User: The target is a PhoU domain-containing protein from a marine sediment metagenome, possibly just one domain: MAGNTRGKLKEQFEGMHRNFEWITYHLQQSLELIKEHKPELSNAIKALHKGAQAMDELARNIYHEI

The starting antibody Fv, with heavy (H:) and light (L:) chains each numbered sequentially, is: VH: EVQLVESGGGLVQPGGSLRLSCAASGYTFSKAYKHWVRQAPGKGLEWVARVDAEDGTTSYNQKFKGRFTLSVDNSKNTAYLQMNSLRAEDTAVYYCARDLLLWWGQGTLVTVSS VL: DIQMTQSPSSLSASVGDRVTITCRSSQSVTFGGIINFLHWYQQKPGKAPKLLIYTGDNLQSGVPSRFSGSGSGTDFTLTISSLQPEDFATYFCSQALSLPRTFGQGTKVEIK

The predicted pose of the binder on its target:
């Protein structure tokens, strides 16, 4: 049976959520630092932050459908 | 089967407090975002808040100015919305939802009136 | 905040008609030029909203194939290819790119 496949997929998506947490952390740190260095990039970094959080929520929806 | 069941709605006077519950089943509760969305009678939908059930991280609609607090109890598979300093404009059906707002409960009515 | 505006606010149509509803956002809800964080919901009186279309054009399981979504960026369309009596409802769009999550004002569909 392929019952182990579902468990392996869930592990991958749990890992994806943790990776999105790290991406979000680095983007938050970058937003703070960019204000002092090159503030015109703030909107681009905010857009990346929004996208990462939206993708995280999509991945969690997939996780529950596995 | 995914189920979300809201409870705790009712009639409350202005300035009062109420705690709503969203009991959930059919998925891994601790690995989900939980949302609250409300709808005033005859009105559109308004997002209230989201919590990551895994680590308790919350985000709130700033409109509510800290009057509402969203929390989770993973041992009971339940999310809570604590509502304080209630006003007449908070009268609405309150829904809980999961992640992409894919799964919604049936809602619980909160009426704030003298 | 990303504002969502639907058109029309209401419409009246006959069974079998093709119906289109548009949703416009104040900012792009398409991430990376690829992922449309835009959803469509149906709500019948006294009921919770029901998801029809997620991420712009993906039909939710159990939703009839007469429903479809299209669009990108700031402009999105929900289409009902052949309106049925059970499609009498209010339809909402929503963006899921940023917080707060925001919703269109709704489009009420009435069957003649």
């Amino acid at each position: 049976m392929a019952g182990n496949t579902r468990g392996k997929l869930k592990e991958q998506f749990e890992g994806m959520h943790r990776n999105f947490e790290w991406i979000t952390y680095h983007l938050q740190q970058s937003l703070e630092l960019i204000k002092e260095h090159k503030p015109e990039l703030s909107n681009a970094i905010k857009a990346l932050h929004k996208g990462a959080q939206a993708m995280d929520e999509l991945a969690r929806n997939i996780y529950h459908e596995i | 089967e995914v189920q979300l069941v809201e409870s705790g709605g009712g009639l409350v006077q202005p300035g009062g407090s109420l705690r709503l519950s969203c009991a959930a089943s059919g998925y891994t509760f601790s690995k989900a975002y939980k949302h609250w969305v409300r709808q005033a009678p005859g009105k559109g939908l308004e997002w209230v808040a989201r919590v990551d059930a895994e680590d308790g991280t919350t985000s709130y609609n700033q409109k509510f100015k800290g009057r509402f607090t969203l929390s989770v109890d993973n041992s009971k598979n339940t999310a809570y919305l604590q509502m304080n300093s209630l006003r007449a404009e908070d009268t609405a059906v309150y829904y809980c939802a999961r992640d992409l707002l894919l799964w919604w409960g049936q809602g619980t009515l909160v009426t704030v009136s003298s | 905040d990303i504002q969502m505006t639907q058109s029309p606010s209401s419409l009246s149509a006959s069974v079998g008609d093709r119906v289109t509803i548009t949703c416009r956002s104040s900012q792009s809800v398409t991430f990376g030029g690829i992922i449309n964080f835009l959803h469509w919901y149906q709500q019948k009186p006294g009921k919770a909203p029901k998801l029809l279309i997620y991420t712009g054009d993906n039909l939710q399981s159990g939703v009839p194939s007469r429903f479809s979504g299209s669009g990108s960026g700031t402009d999105f369309t929900l289409t009902i290819s052949s309106l049925q009596p059970e499609d009498f409802a209010t339809y909402f769009c929503s963006q899921a790119l940023s917080l707060p999550r925001t919703f269109g004002q709704g489009t009420k569909v009435e069957i003649k």

Reply: Every structure and every effect on binding here is a computational prediction, not a measurement.

User: Does H:Y33->H/H:R50->K hurt or help binding?

Reply: It is predicted to hurt, so the parent sequence, the best so far, stays. H:Y33 hydrogen-bonds to target D56 and packs against H17, E57 and R60, while H:R50 salt-bridges target E57. The variant has no reliable pose; shorter side chains may not reach these partners.

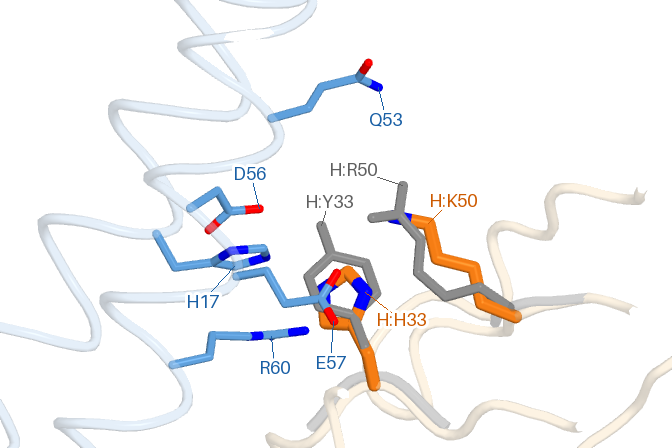
H:Y33->H/H:R50->K, overlaid on the parent's pose near target D56, E57 and R60, with old side chains gray, new ones orange and target residues blue. Throughout, dashed lines are the polar contacts of just the one model drawn; only those that persist from model to model count as bonds in the text.

User: Does binding survive H:H35->I/L:F31->Y intact?

Reply: No, it is predicted to weaken, and both replacements are dropped. The new pose is uncertain, but isoleucine cannot reproduce H:H35's hydrogen bond to target E57. Tyrosine also adds a hydroxyl where L:F31 meets the target's nonpolar L48, G51 and M55.

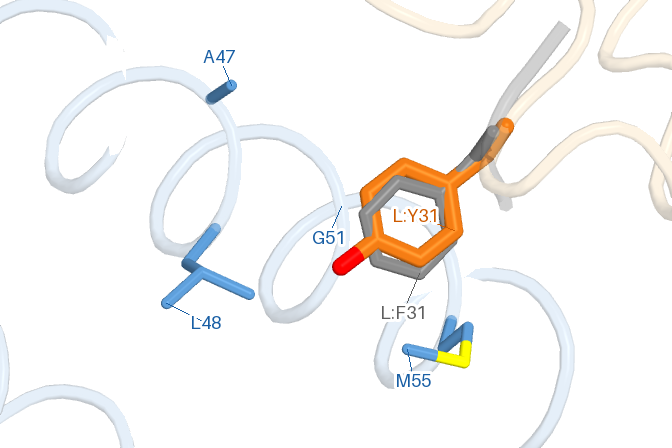
L:F31->Y beside target L48, G51 and M55.

User: Does the H:S30->Q/L:F31->V variant hold on more tightly?

Reply: Seemingly not; its predicted grip loosens, so the parent stays. H:S30 only grazes target R60, whereas L:F31 covers a hydrophobic patch. Valine may be too small for that job, though no dependable pose confirms it.

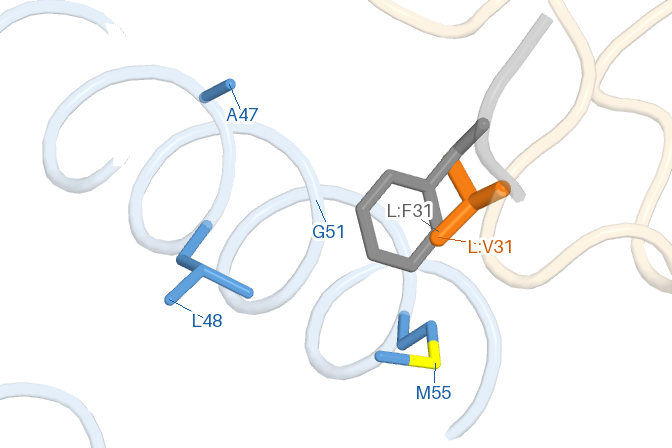
L:F31->V beside target L48, G51 and M55.

User: Is H:K31->G/H:L100->F a favourable change?

Reply: No, it is computed to be unfavourable and is discarded. Glycine removes the side chain lying against target E14 and Y63. Phenylalanine may crowd H:L100's place against target E57, L58 and N61, but the model cannot position this variant confidently.

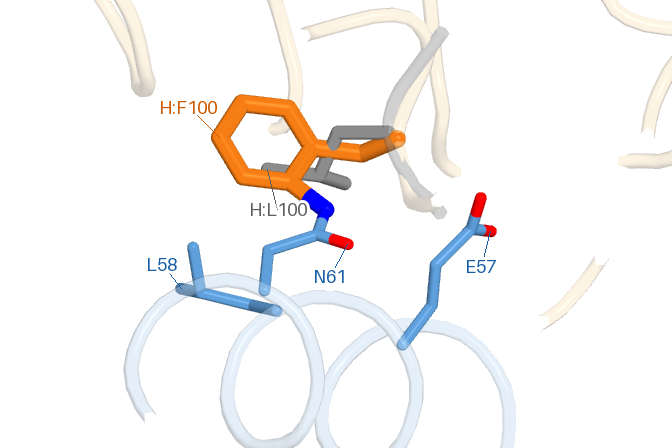
H:L100->F beside target E57, L58 and N61.

User: Does H:L100->K/L:F37->M help or hurt?

Reply: It hurts in the prediction, leaving the parent unchanged and the new contacts unresolved. Lysine brings charge beside the target's hydrophobic L58, and methionine removes the ring resting on target A54 and M55. Either could spoil the packing.

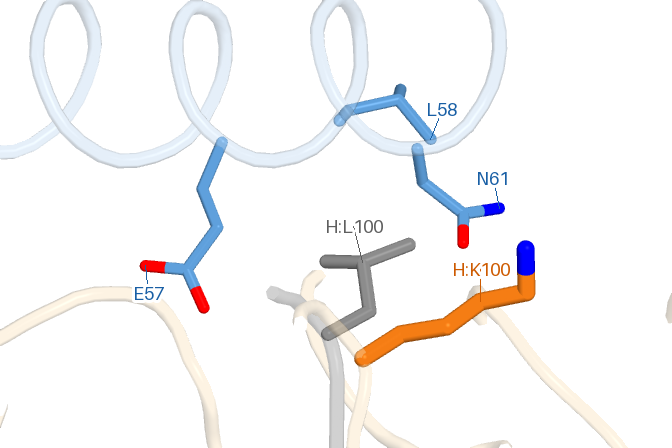
H:L100->K, overlaid on the parent's pose near target E57, L58 and N61.

User: Does binding stay intact with H:L102->Y/L:F37->W?

Reply: No, modelled binding weakens, and neither is kept. H:L102 just brushes target N61 and E65, while L:F37 already sits against target A54 and M55. Both side chains grow, so crowding is plausible, although no convincing pose emerges.

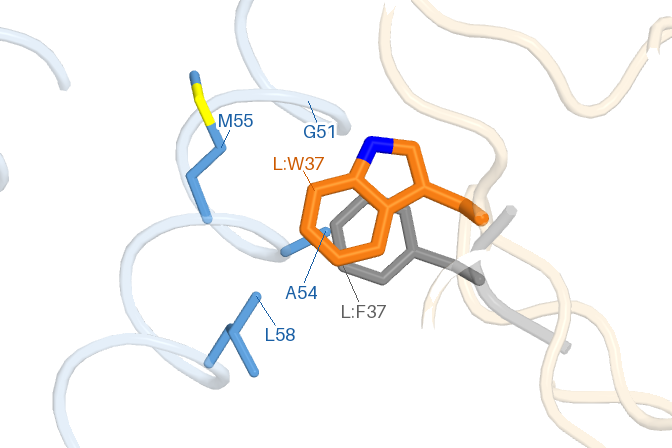
L:F37->W beside target A54, M55 and L58.

User: Does L:I35->R/L:A96->M tighten the hold?

Reply: Seemingly not; the expected hold is looser, so the parent remains. Arginine puts a charge where L:I35 packs against target M55, and methionine adds bulk where L:A96 skims target A54. With the pose unsettled, these are only possible causes.

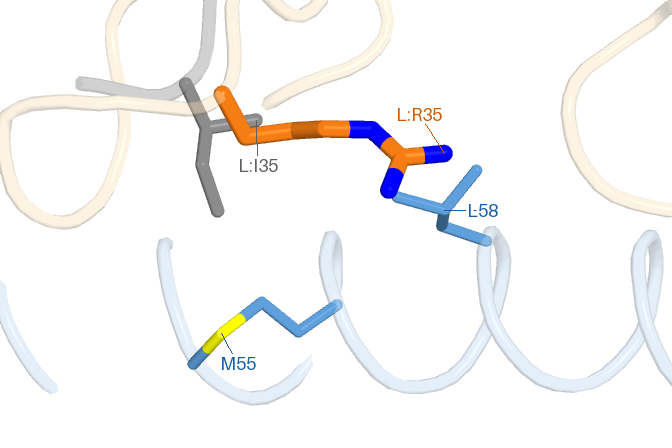
L:I35->R, overlaid on the parent's pose near target M55 and L58.

User: Is H:L102->N/L:R101->K favourable for binding?

Reply: Yes, it is predicted to be favourable and becomes the parent sequence. H:N102 hydrogen-bonds to target N61, which leucine hardly reached, and L:K101 preserves arginine's salt bridge to target E57. An amide plausibly suits this polar spot, though the two replacements share the credit.

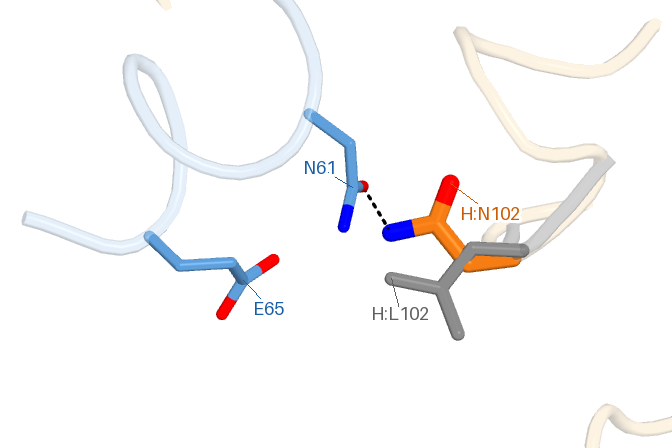
H:L102->N beside target N61 and E65.

User: Does H:Y27->L/L:I35->T hurt or help?

Reply: It is computed to hurt and is set aside. H:Y27 packs against target H64 and L:I35 against target M55, but neither smaller successor keeps a stable contact. H:L100 also loses its packing on target E57. The lost coverage probably explains the decline.

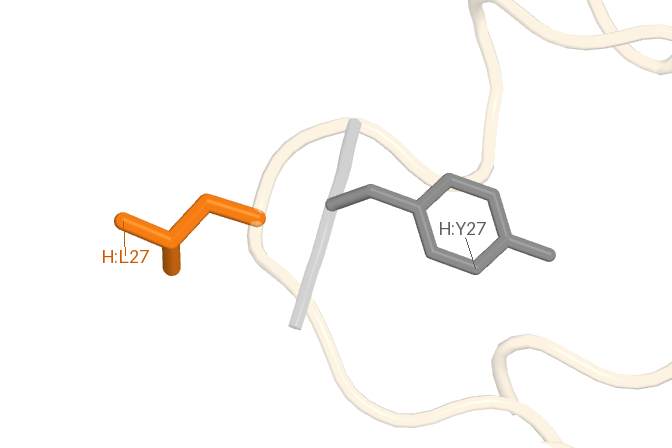
H:Y27->L, with the old binder overlaid on the new pose and no target residue near enough to draw.

User: Does binding survive H:R50->F/L:F37->W?

Reply: No, predicted binding weakens greatly, so the parent stands. Phenylalanine cannot salt-bridge target E57, and tryptophan may overfill the space against target A54, M55 and L58. No trustworthy pose shows which matters more.

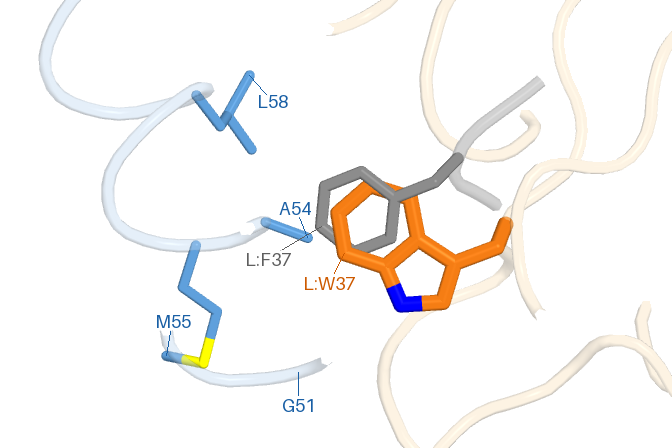
L:F37->W beside target G51, A54, M55 and L58.

User: Does the H:L100->W/H:N102->D variant grip more tightly?

Reply: Seemingly not; its modelled grip is far looser, and it is dropped. Its placement is unclear, but tryptophan may be too bulky beside target L58. Aspartate also gives up the amide bonding to target N61 and brings negative charge near target E65.

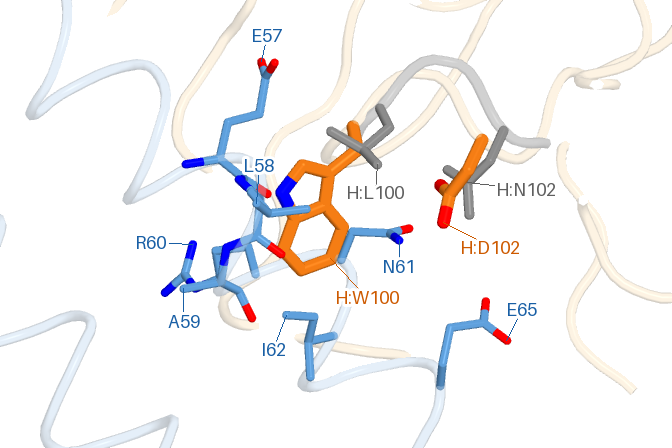
H:L100->W/H:N102->D, overlaid on the parent's pose near target L58, N61 and E65.

User: Would H:R50->V/H:L100->F be favourable?

Reply: No, the prediction is unfavourable, and the parent stays. Both positions lose target E57: valine makes no lasting contact, and phenylalanine packs only against target L58 and N61. H:D52 loses its salt bridge to target R60, and H:K31 nears that like charge. New hydrogen bonds, from H:R98 to target N61 and L:S98 to target K50, apparently cannot compensate.

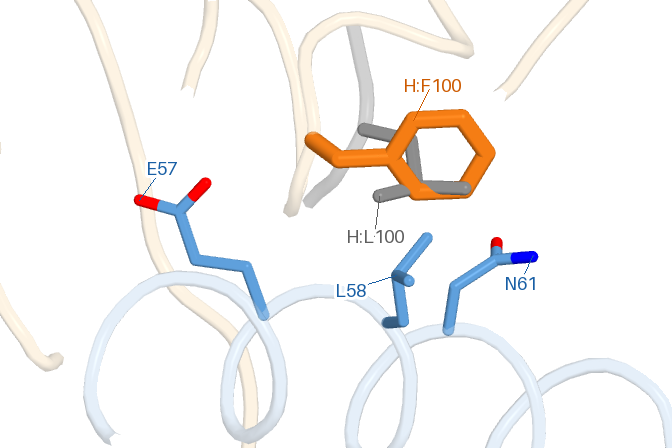
H:L100->F next to target E57, L58 and N61.

User: Does H:D99->N/H:L100->I help or hurt?

Reply: It is predicted to help greatly, giving a new parent sequence. Like aspartate, H:N99 packs against target R60 and N61 and hydrogen-bonds to H64. H:I100 keeps leucine's contacts with target E57, L58 and N61. H:K31's backbone bond to target H64 and H:D52's salt bridge to target R60 actually disappear, so the contacts do not explain the gain. Less negative charge or a better-fitting branched side chain might.

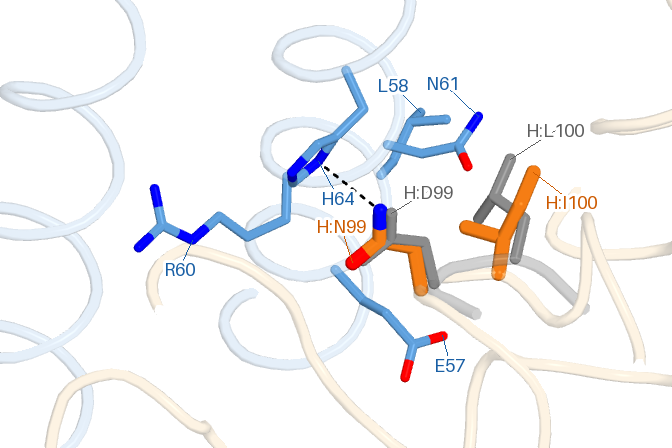
H:D99->N/H:L100->I among target E57, L58, R60, N61 and H64.

User: Does binding come through H:D52->Y/H:R98->T intact?

Reply: No, it is expected to weaken, so neither carries forward. H:Y52 packs against target H17 and R60 and removes a charge near target E21, but gives up the hydrogen bond to H17. H:T98 loses arginine's packing on target H64 and salt bridge to E65, and H:E54 loses its bridge to target R60. H:W103 now meets target H64, yet the polar losses seem to dominate.

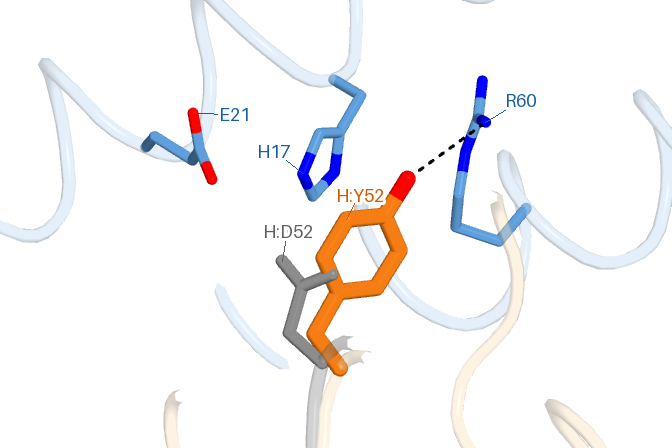
H:D52->Y beside target H17, E21 and R60.

User: Does the H:I100->W/L:S98->K variant hold the target more tightly?

Reply: Seemingly not; the computed hold is much weaker, and the parent is retained. Tryptophan may again be oversized against target E57, L58 and N61, while lysine could repel target K50, which L:S98 touches. Without a credible pose, both remain inferences.

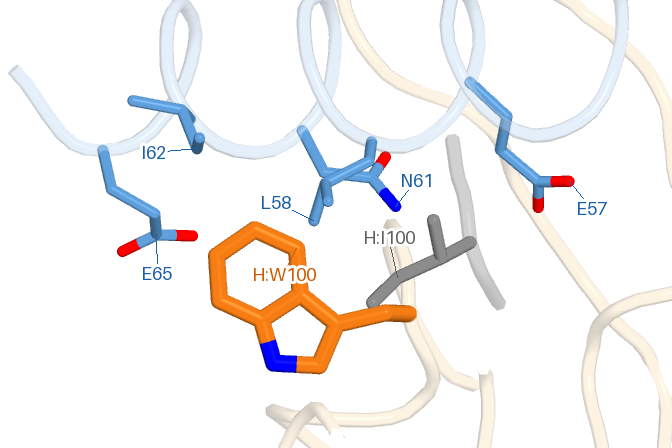
H:I100->W beside target E57, L58 and N61.

User: Is H:K34->H/L:S98->D a favourable change?

Reply: Yes, the prediction is favourable, and both join the parent sequence. L:D98 keeps serine's packing against target K50 and adds a salt bridge to it, while H:D52 regains its bridge to target R60. Charge pairing is the likely reason. H:34 has no consistent target contact before or after, but could contribute indirectly.

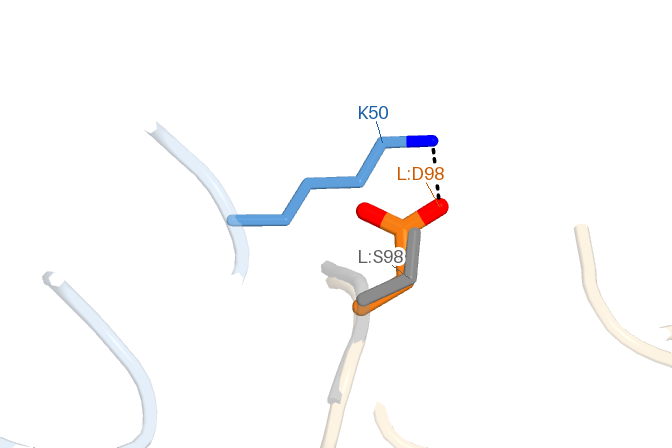
L:S98->D beside target K50.

User: Which design is best overall?

Reply: The one carrying H:K34->H/H:D99->N/H:L100->I/H:L102->N/L:S98->D/L:R101->K, predicted to bind far better than the start, with a confidently modelled interface: VH: EVQLVESGGGLVQPGGSLRLSCAASGYTFSKAYHHWVRQAPGKGLEWVARVDAEDGTTSYNQKFKGRFTLSVDNSKNTAYLQMNSLRAEDTAVYYCARNILNWWGQGTLVTVSS VL: DIQMTQSPSSLSASVGDRVTITCRSSQSVTFGGIINFLHWYQQKPGKAPKLLIYTGDNLQSGVPSRFSGSGSGTDFTLTISSLQPEDFATYFCSQALDLPKTFGQGTKVEIK

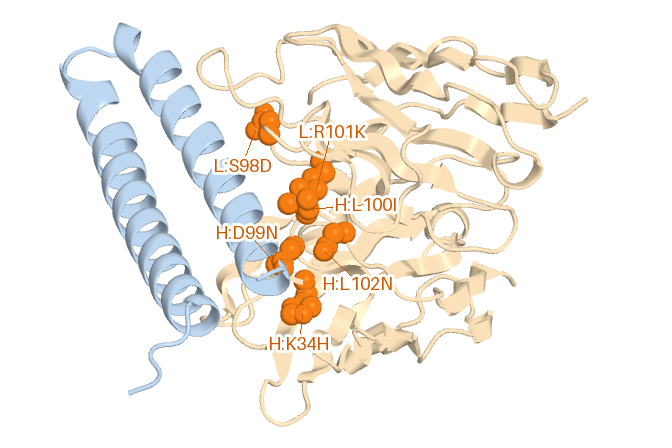
The final complex, with the target pale blue, the binder pale orange and side chains differing from the start as orange spheres.

User: What does this target want from a binder?

Reply: The predictions favour complementary charges and hydrogen bonds alongside closely fitted hydrophobic packing, though paired replacements leave individual contributions uncertain. Target E57 takes positive charges at H:R50 and L:K101 plus a hydrogen bond from H:H35, while H:Y33 bonds to target D56. Acidic H:D52 and H:E54 suit target R60, and L:D98 suits target K50. The amides H:N99 and H:N102 serve target H64, N61 and E65, with H:Y27, H:K31 and H:R98 packing around target Y63 and H64.

The target's nonpolar stretch of L48, G51, A54, M55 and L58 favours phenylalanines at L:31 and L:37 and isoleucines at L:35 and H:100. The predictions argue against aromatics or lysine at H:100, tryptophan at L:37, smaller or more polar side chains at L:31 and L:35, positive charge beside target K50, and removing the partners of target E57.